Designing a minibinder for a Brucella transcription factor

The target is an ArsR/SmtB family transcription factor from Brucella pituitosa, or possibly one domain of it.

Target sequence: MGPFKRFSKPASPVDHHACTAAELLHVMANDKRIQMLTHLLNKEMTVGALAQAVDLCQSATSQHLAKLNALNLTERRREAQTIYYRVTSKQVRQIIEICSAGALTEPSAH

Starting binder, 65 residues: SDGNKAFFKIIRKVLKKIVKKPDEKEVIDQVREEAKKNGFSDEVIKKMQEVVKDLYKLVKKLKKQ

Co-folded model of the target and the binder:
Amino acid sequence: MGPFKRFSKPASPVDHHACTAAELLHVMANDKRIQMLTHLLNKEMTVGALAQAVDLCQSATSQHLAKLNALNLTERRREAQTIYYRVTSKQVRQIIEICSAGALTEPSAH
Amino acid sequence: SDGNKAFFKIIRKVLKKIVKKPDEKEVIDQVREEAKKNGFSDEVIKKMQEVVKDLYKLVKKLKKQ
Repeated sequence: MGPFKRFSKPASPVDHHACTAAELLHVMANDKRIQMLTHLLNKEMTVGALAQAVDLCQSATSQHLAKLNALNLTERRREAQTIYYRVTSKQVRQIIEICSAGALTEPSAH
Repeated sequence: SDGNKAFFKIIRKVLKKIVKKPDEKEVIDQVREEAKKNGFSDEVIKKMQEVVKDLYKLVKKLKKQ
């Protein structure tokens, strides 16, 4: 049994895979992707948990995650037969924190 | 709450506009008008406009990288 490569992705970001501002904002300009990223800032989650949290089927959720992962905005962690996603991008966190600062101070939340 | 959902819907539209529009003042004015239609107070509208300004500042930094 020869060692199969540990994972198919190259070592993290390739030389020119840096996410541009346009790519970042374009991928975040989606209601479901914003909701997913907001959840993932709180804790890492599986596809199934995210699908339920944002009211999508798992296949649609996986497609959204693939778009985020292709821009290196999320990472996967494997634990046994389960895959967990988490946010790795500082810029995603900064954008969501900026947006949430307005919401957190809304009077209705007392 | 419903207020937070309407708030984030407006912010999502801003994210789409920032990608395509360079004019920050135009987006700030549009946010004010849409937030008024959703019944937000002037205080909340001012906070939304500050969010837009911070987003433009962050985007400017990202474009230089």

The site is largely helical and hydrophobic. The binder's helix 1 lies against target L25, A29 to D31, C99, G102 and A103, while its helix 3 meets target A21, L25, Q91, Q94, I95 and I98. All structures here are models, and the binding outcomes are predicted from them rather than measured. Each mutant is compared with the parent sequence, meaning the best binder so far.

What happens with N to R at position 4 and D to G at position 54? The mutant ranks lower and is not adopted. In the parent, binder N4 grazes target A103 and binder D54 rests against target I98. The mutant cannot be placed reliably on the target. Glycine removes a contacting side chain and may loosen helix 3, but either substitution could be responsible.

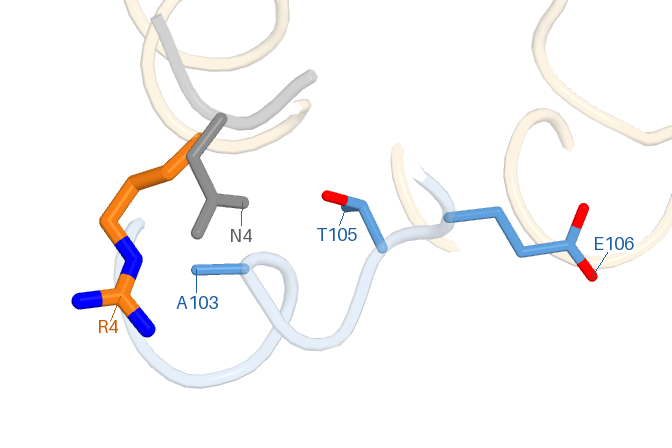
N to R at binder position 4 near target A103, T105 and E106, with the old side chain gray, the new one orange and target residues blue. Dashes in these pictures mark polar contacts in a single prediction; some don't hold up in repeat predictions, and the text doesn't count them.

How does the binder fare with K to Q at position 47 and L to K at position 62? Predicted affinity decreases, so the parent stays. Both positions are in helix 3, where K47 has no stable target contact and L62 lies against target A21 and Q91. The mutant's docking is uncertain, though putting a charge in place of a contacting leucine seems the likelier cause.

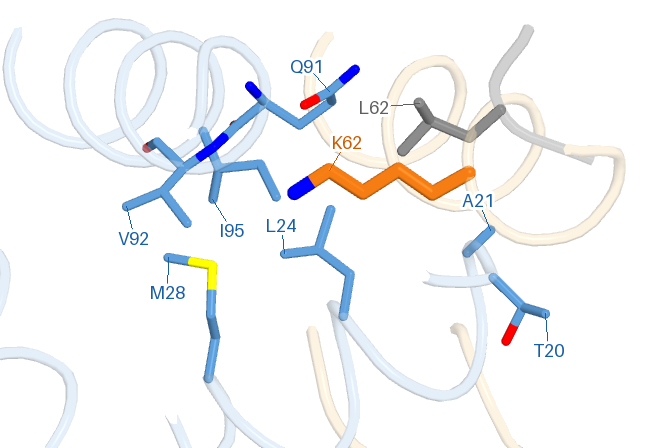
L to K at position 62, overlaid on the parent's pose, near target A21, Q91 and I95.

What does R to K at position 12 do? Computed binding is about the same, and the substitution is not kept. Binder R12, in helix 1, touches target A29, N30 and D31 and forms a salt bridge with D31. Lysine retains only A29, and binder F8 loses target A103. The salt bridge therefore seems dispensable.

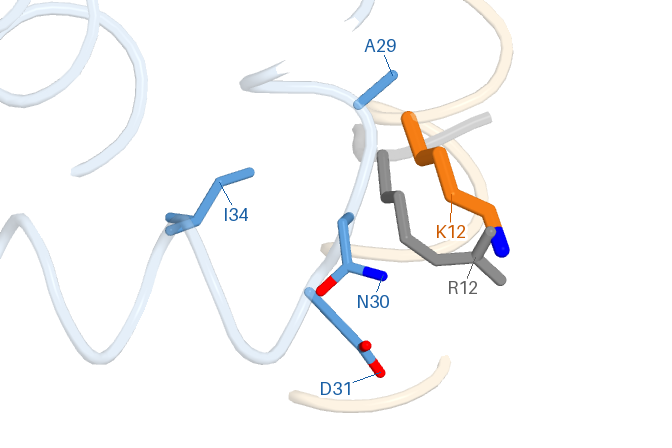
R to K at position 12, beside target A29, N30 and D31.

What is the effect of V to A at position 19? It is predicted to impair binding and is dropped. Binder V19, in helix 1, sits against target L25, and the alanine mutant has no dependable bound model. Alanine generally suits helices, so the likely cost is the loss of the branched side chain that covers this leucine.

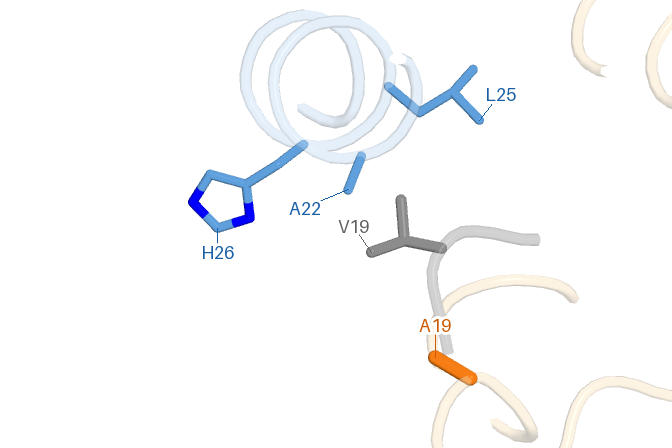
V to A at position 19, overlaid on the parent's pose, near target A22, L25 and H26.

What follows from F to G at position 8 and L to I at position 15? The modelled interface deteriorates, and the parent stands. In helix 1, F8 contacts target C99 and A103, and L15 contacts target A29. The mutant's position on the target is unresolved. Glycine strips away a large hydrophobic ring, and both replacements are poorer helix formers, so both may contribute.

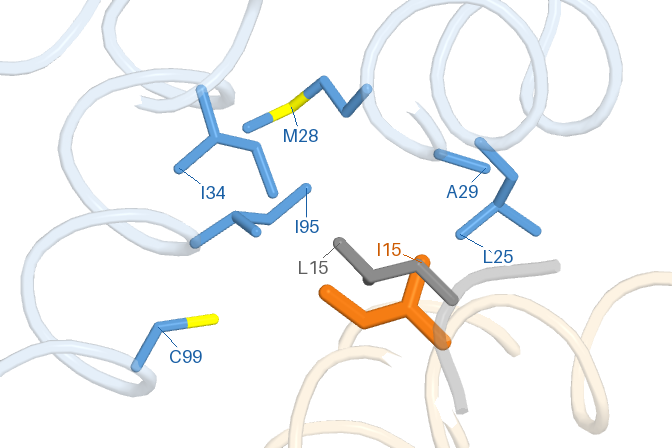
L to I at position 15, near target M28, A29 and I34.

How does G to S at position 3 compare? The ranking hardly moves, and glycine stays. Binder G3, at the start of helix 1, has no persistent target contact, and serine only brushes target E106. The position appears too peripheral for this small change to matter.

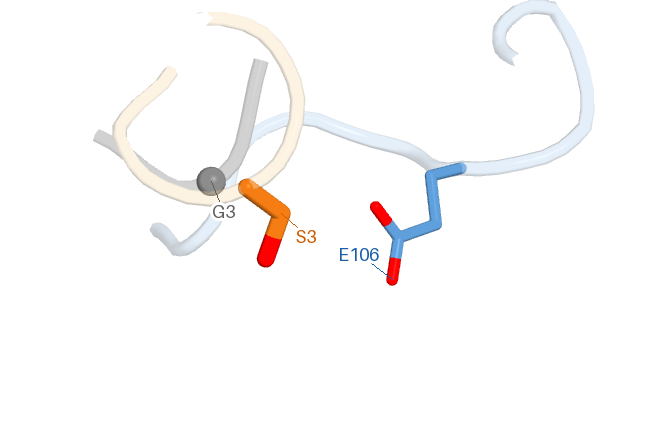
G to S at position 3, near target E106.

What about I to W at position 11 with L to N at position 15? Computed binding goes down, and neither is retained. Binder I11 and L15, a turn apart in helix 1, meet target C99 and A29 respectively. No trustworthy complex emerges for the mutant. Tryptophan may be too bulky and asparagine too polar for this surface, but their effects cannot be separated.

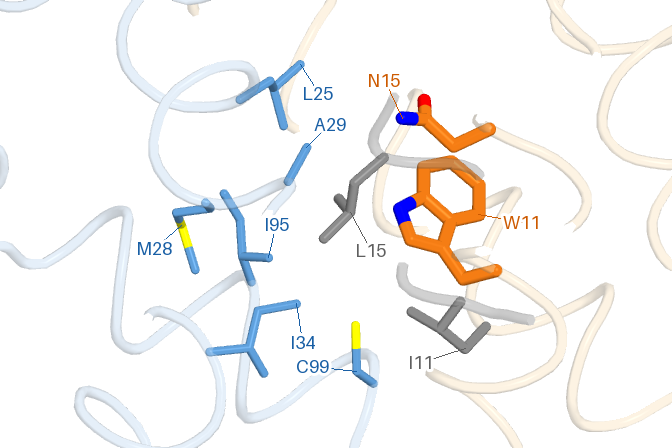
I to W at position 11 and L to N at position 15, overlaid on the parent's pose, near target A29, I34 and C99.

What comes of F to Y at position 8 and E to K at position 50? Predicted affinity increases, and this mutant becomes the parent sequence. The ring at position 8 leaves target C99 and A103 for I34, while position 50, in helix 3, has no lasting contact before or after. Binder F7 gains target C99, L15 gains M28, and K47 gains G102. Tyrosine's polar tip may encourage a better seating of helix 1, though the charge reversal could also help.

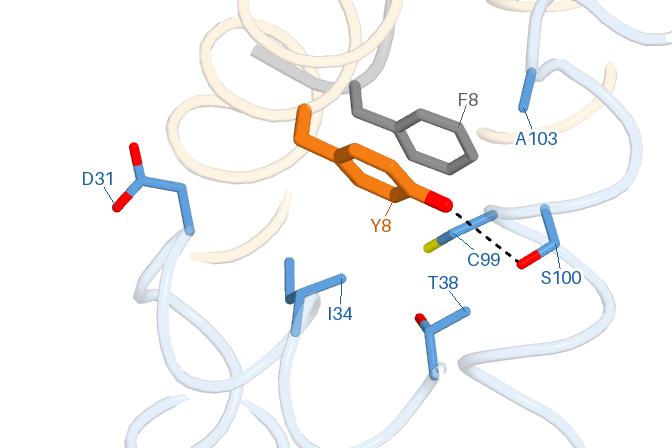
F to Y at position 8, near target I34, C99 and A103.

What does R to K at position 12 do in this parent? The mutant ranks higher and is carried forward. Arginine here touches target A29, N30 and D31 without a salt bridge, and lysine touches the same residues, while binder K47 loses target G102. These contacts do not explain the gain. The same substitution was neutral earlier, so its value seems to depend on the surrounding sequence.

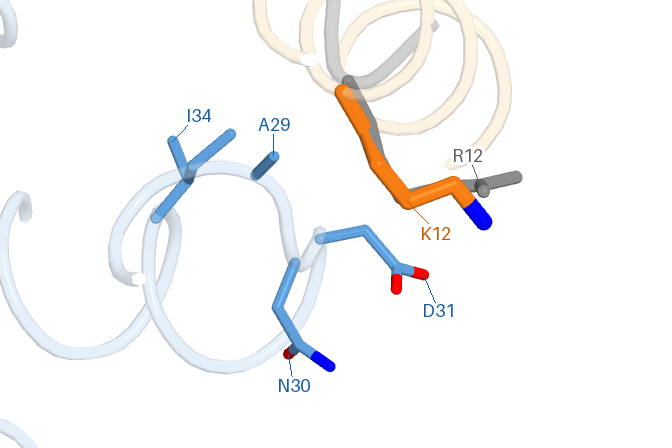
R to K at position 12, with target A29, N30, D31 and I34.

How does F to K at position 40 turn out? Predicted affinity holds level, so phenylalanine remains. Binder F40, in a loop, rests on target E106, whereas lysine makes no consistent contact despite its opposite charge to glutamate. Binder Y8 picks up target D31, and F7 loses G102. The loop contact apparently contributes little.

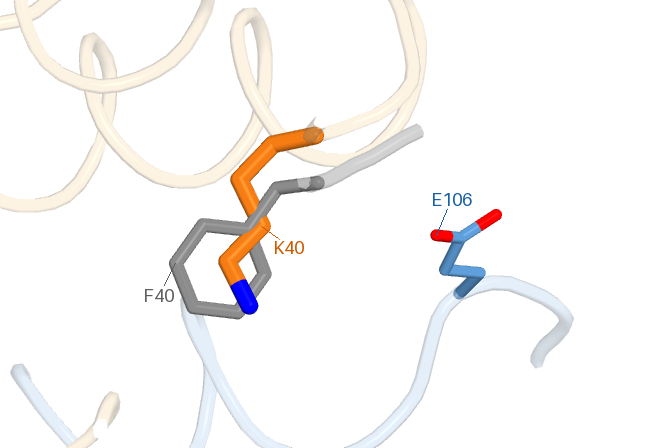
F to K at position 40, near target E106.

What results from F to R at position 7 and V to M at position 51? Computed binding goes up sharply, and both enter the parent sequence. Binder F7 touched target C99, G102 and A103; R7 instead lies along A103 and L104 and hydrogen bonds to the A103 backbone. In helix 3, M51 keeps valine's contacts with target I98 and C99 and extends to A103. Binder Y8 also gains target L104, and I11 gains A103 and L104. Together the substitutions seem to enclose this end of the target's helix more fully.

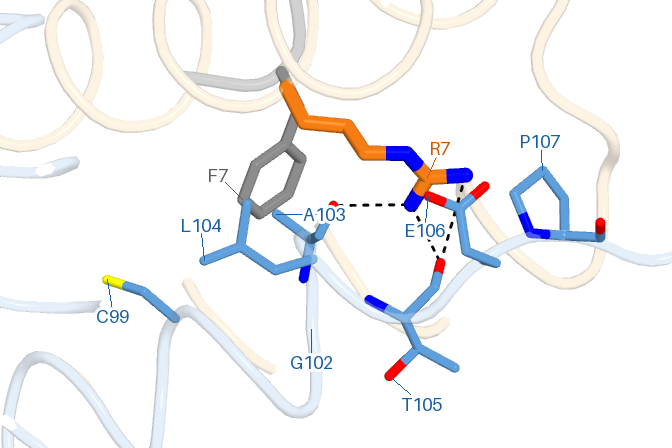
F to R at position 7, near target C99, G102, A103 and L104.

What happens with N to R at position 4 and M to V at position 51? The mutant ranks far lower and is discarded. Binder N4 has no regular contact, and arginine only skims target E106, P107 and S108. Valine keeps target I98 and C99 but trades A103 for G102 and L104, and binder L55 loses C99. Methionine's reach may be missed, but R4, present in an earlier lower-ranked mutant, may share the blame.

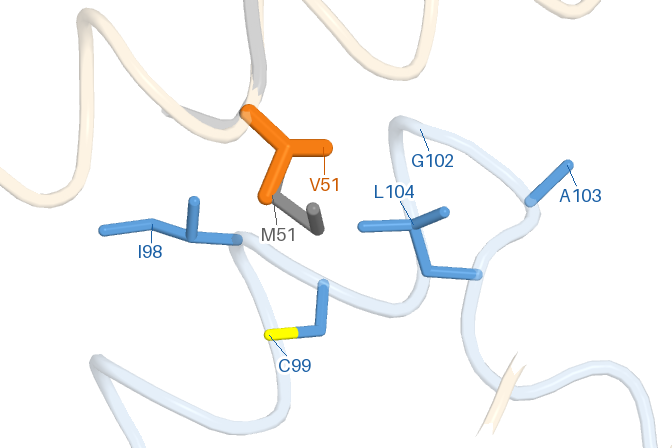
M to V at position 51, near target I98, C99, A103 and L104.

How do K to R at position 12 and L to F at position 58 perform? The mutant ranks about level with the parent and is not taken up. Arginine keeps lysine's contacts and restores the salt bridge to target D31. In helix 3, F58 adds target Q91 to leucine's Q94, I95 and I98, while binder L55 loses I95. The salt bridge again brings no evident advantage.

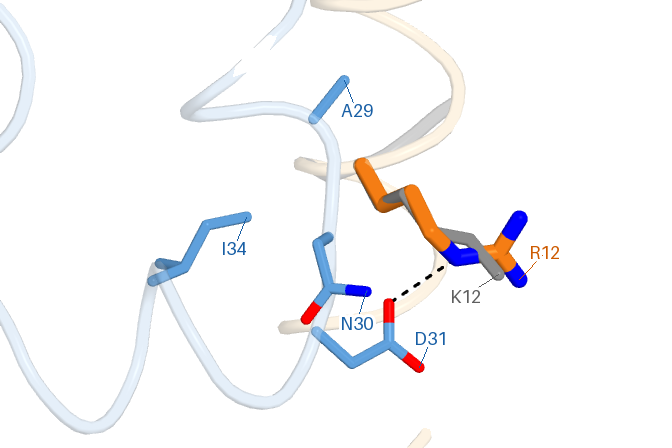
K to R at position 12, beside target A29, N30 and D31.

What is the outcome of Y to I at position 8 and L to M at position 15? The pair is predicted to impair binding, and the parent stays. Binder I8 keeps target I34 and Q35 but exchanges L104 for D31. M15 adds target L25 to leucine's M28, A29 and I34, and binder L55 loses C99. Losing the ring's reach to L104 is a plausible cause, although flexible methionine may also fit less snugly.

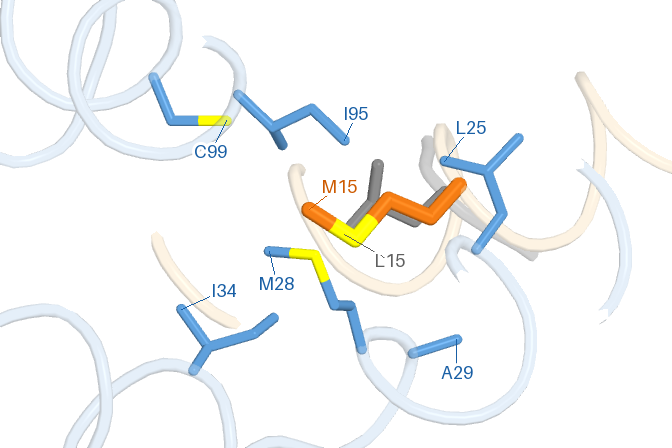
L to M at position 15, near target L25, M28, A29 and I34.

What about R to V at position 7 with K to Y at position 63? Computed binding barely changes, and neither is kept. Valine still touches target A103 and L104 but cannot form arginine's hydrogen bond. In helix 3, Y63 settles against target A21, which lysine only grazed. Binder M48 also loses its backbone hydrogen bond to target G102. Either these bonds matter little or tyrosine offsets their loss.

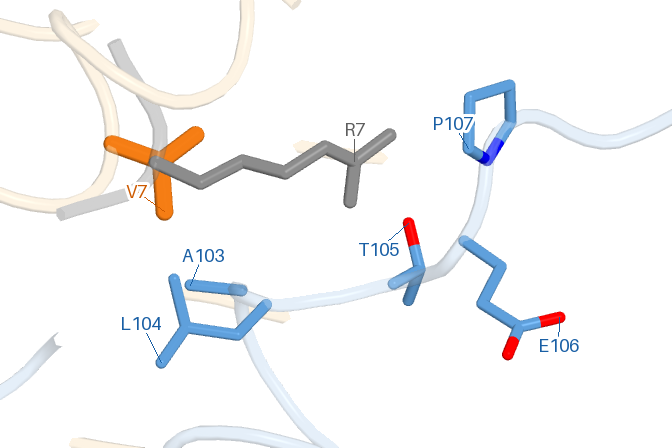
R to V at position 7, beside target A103 and L104.

What does L to F at position 58 do alone? Predicted affinity is essentially unchanged, so leucine stays. The ring again adds target Q91 to Q94, I95 and I98, while binder L55 loses I95, perhaps an even trade. This suggests that arginine at position 12 was also roughly neutral when the two were paired.

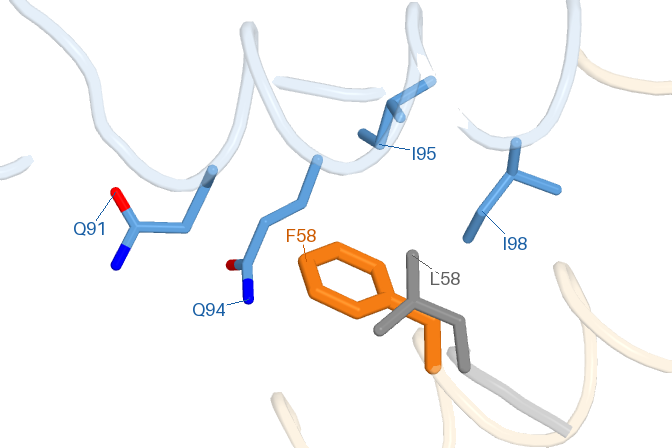
L to F at position 58, near target Q91, Q94, I95 and I98.

How does the binder fare with G to S at position 3 and M to V at position 51? The modelled interface deteriorates, and the mutant is set aside. Position 3 stays clear of the target. Valine retains target I98 and C99 but swaps A103 for G102, and binder M48 loses its backbone hydrogen bond to G102. Since serine was neutral in an earlier parent, losing methionine is the probable cause.

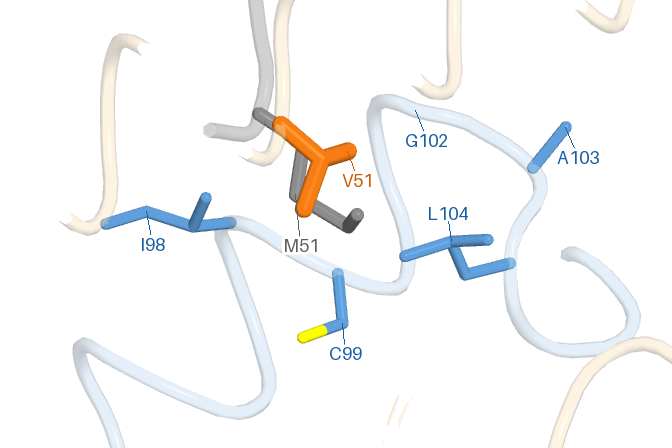
M to V at position 51, near target I98, C99, G102 and A103.

The best design carries R7, Y8, K12, K50 and M51. It ranks far higher than the starting binder, and its interface is predicted with confidence.

Final sequence: SDGNKARYKIIKKVLKKIVKKPDEKEVIDQVREEAKKNGFSDEVIKKMQKMVKDLYKLVKKLKKQ

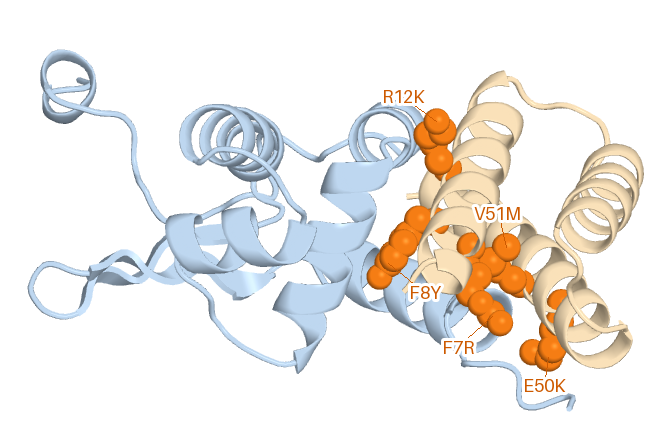
The final complex, with the target pale blue, the binder pale orange and side chains that differ from the start as orange spheres.

For this target, the predictions favor a broad hydrophobic face built from two binder helices. On helix 1, that means aromatic Y8 against target I34, Q35 and L104, I11 against I34, C99, A103 and L104, L15 against M28, A29 and I34, and V19 over L25. On helix 3, they favor long, flexible methionine at position 51, reaching target I98, C99 and A103, with nonpolar L55, L58, V59 and L62 covering the patch around I95, I98, L25 and Q91.

The edges appear more tolerant. Binder position 7 can be arginine or, alongside Y63, valine, and position 58 accepts leucine or phenylalanine. Lysine at position 12 ranks at least as well as arginine, with no evident need for a salt bridge to target D31. The predictions argue against shortening V19 and probably M51. Less certainly, because these substitutions came in pairs, they disfavor losing the ring at position 8, replacing L15, or introducing tryptophan at 11, arginine at 4, glycine at 54 or lysine at 62.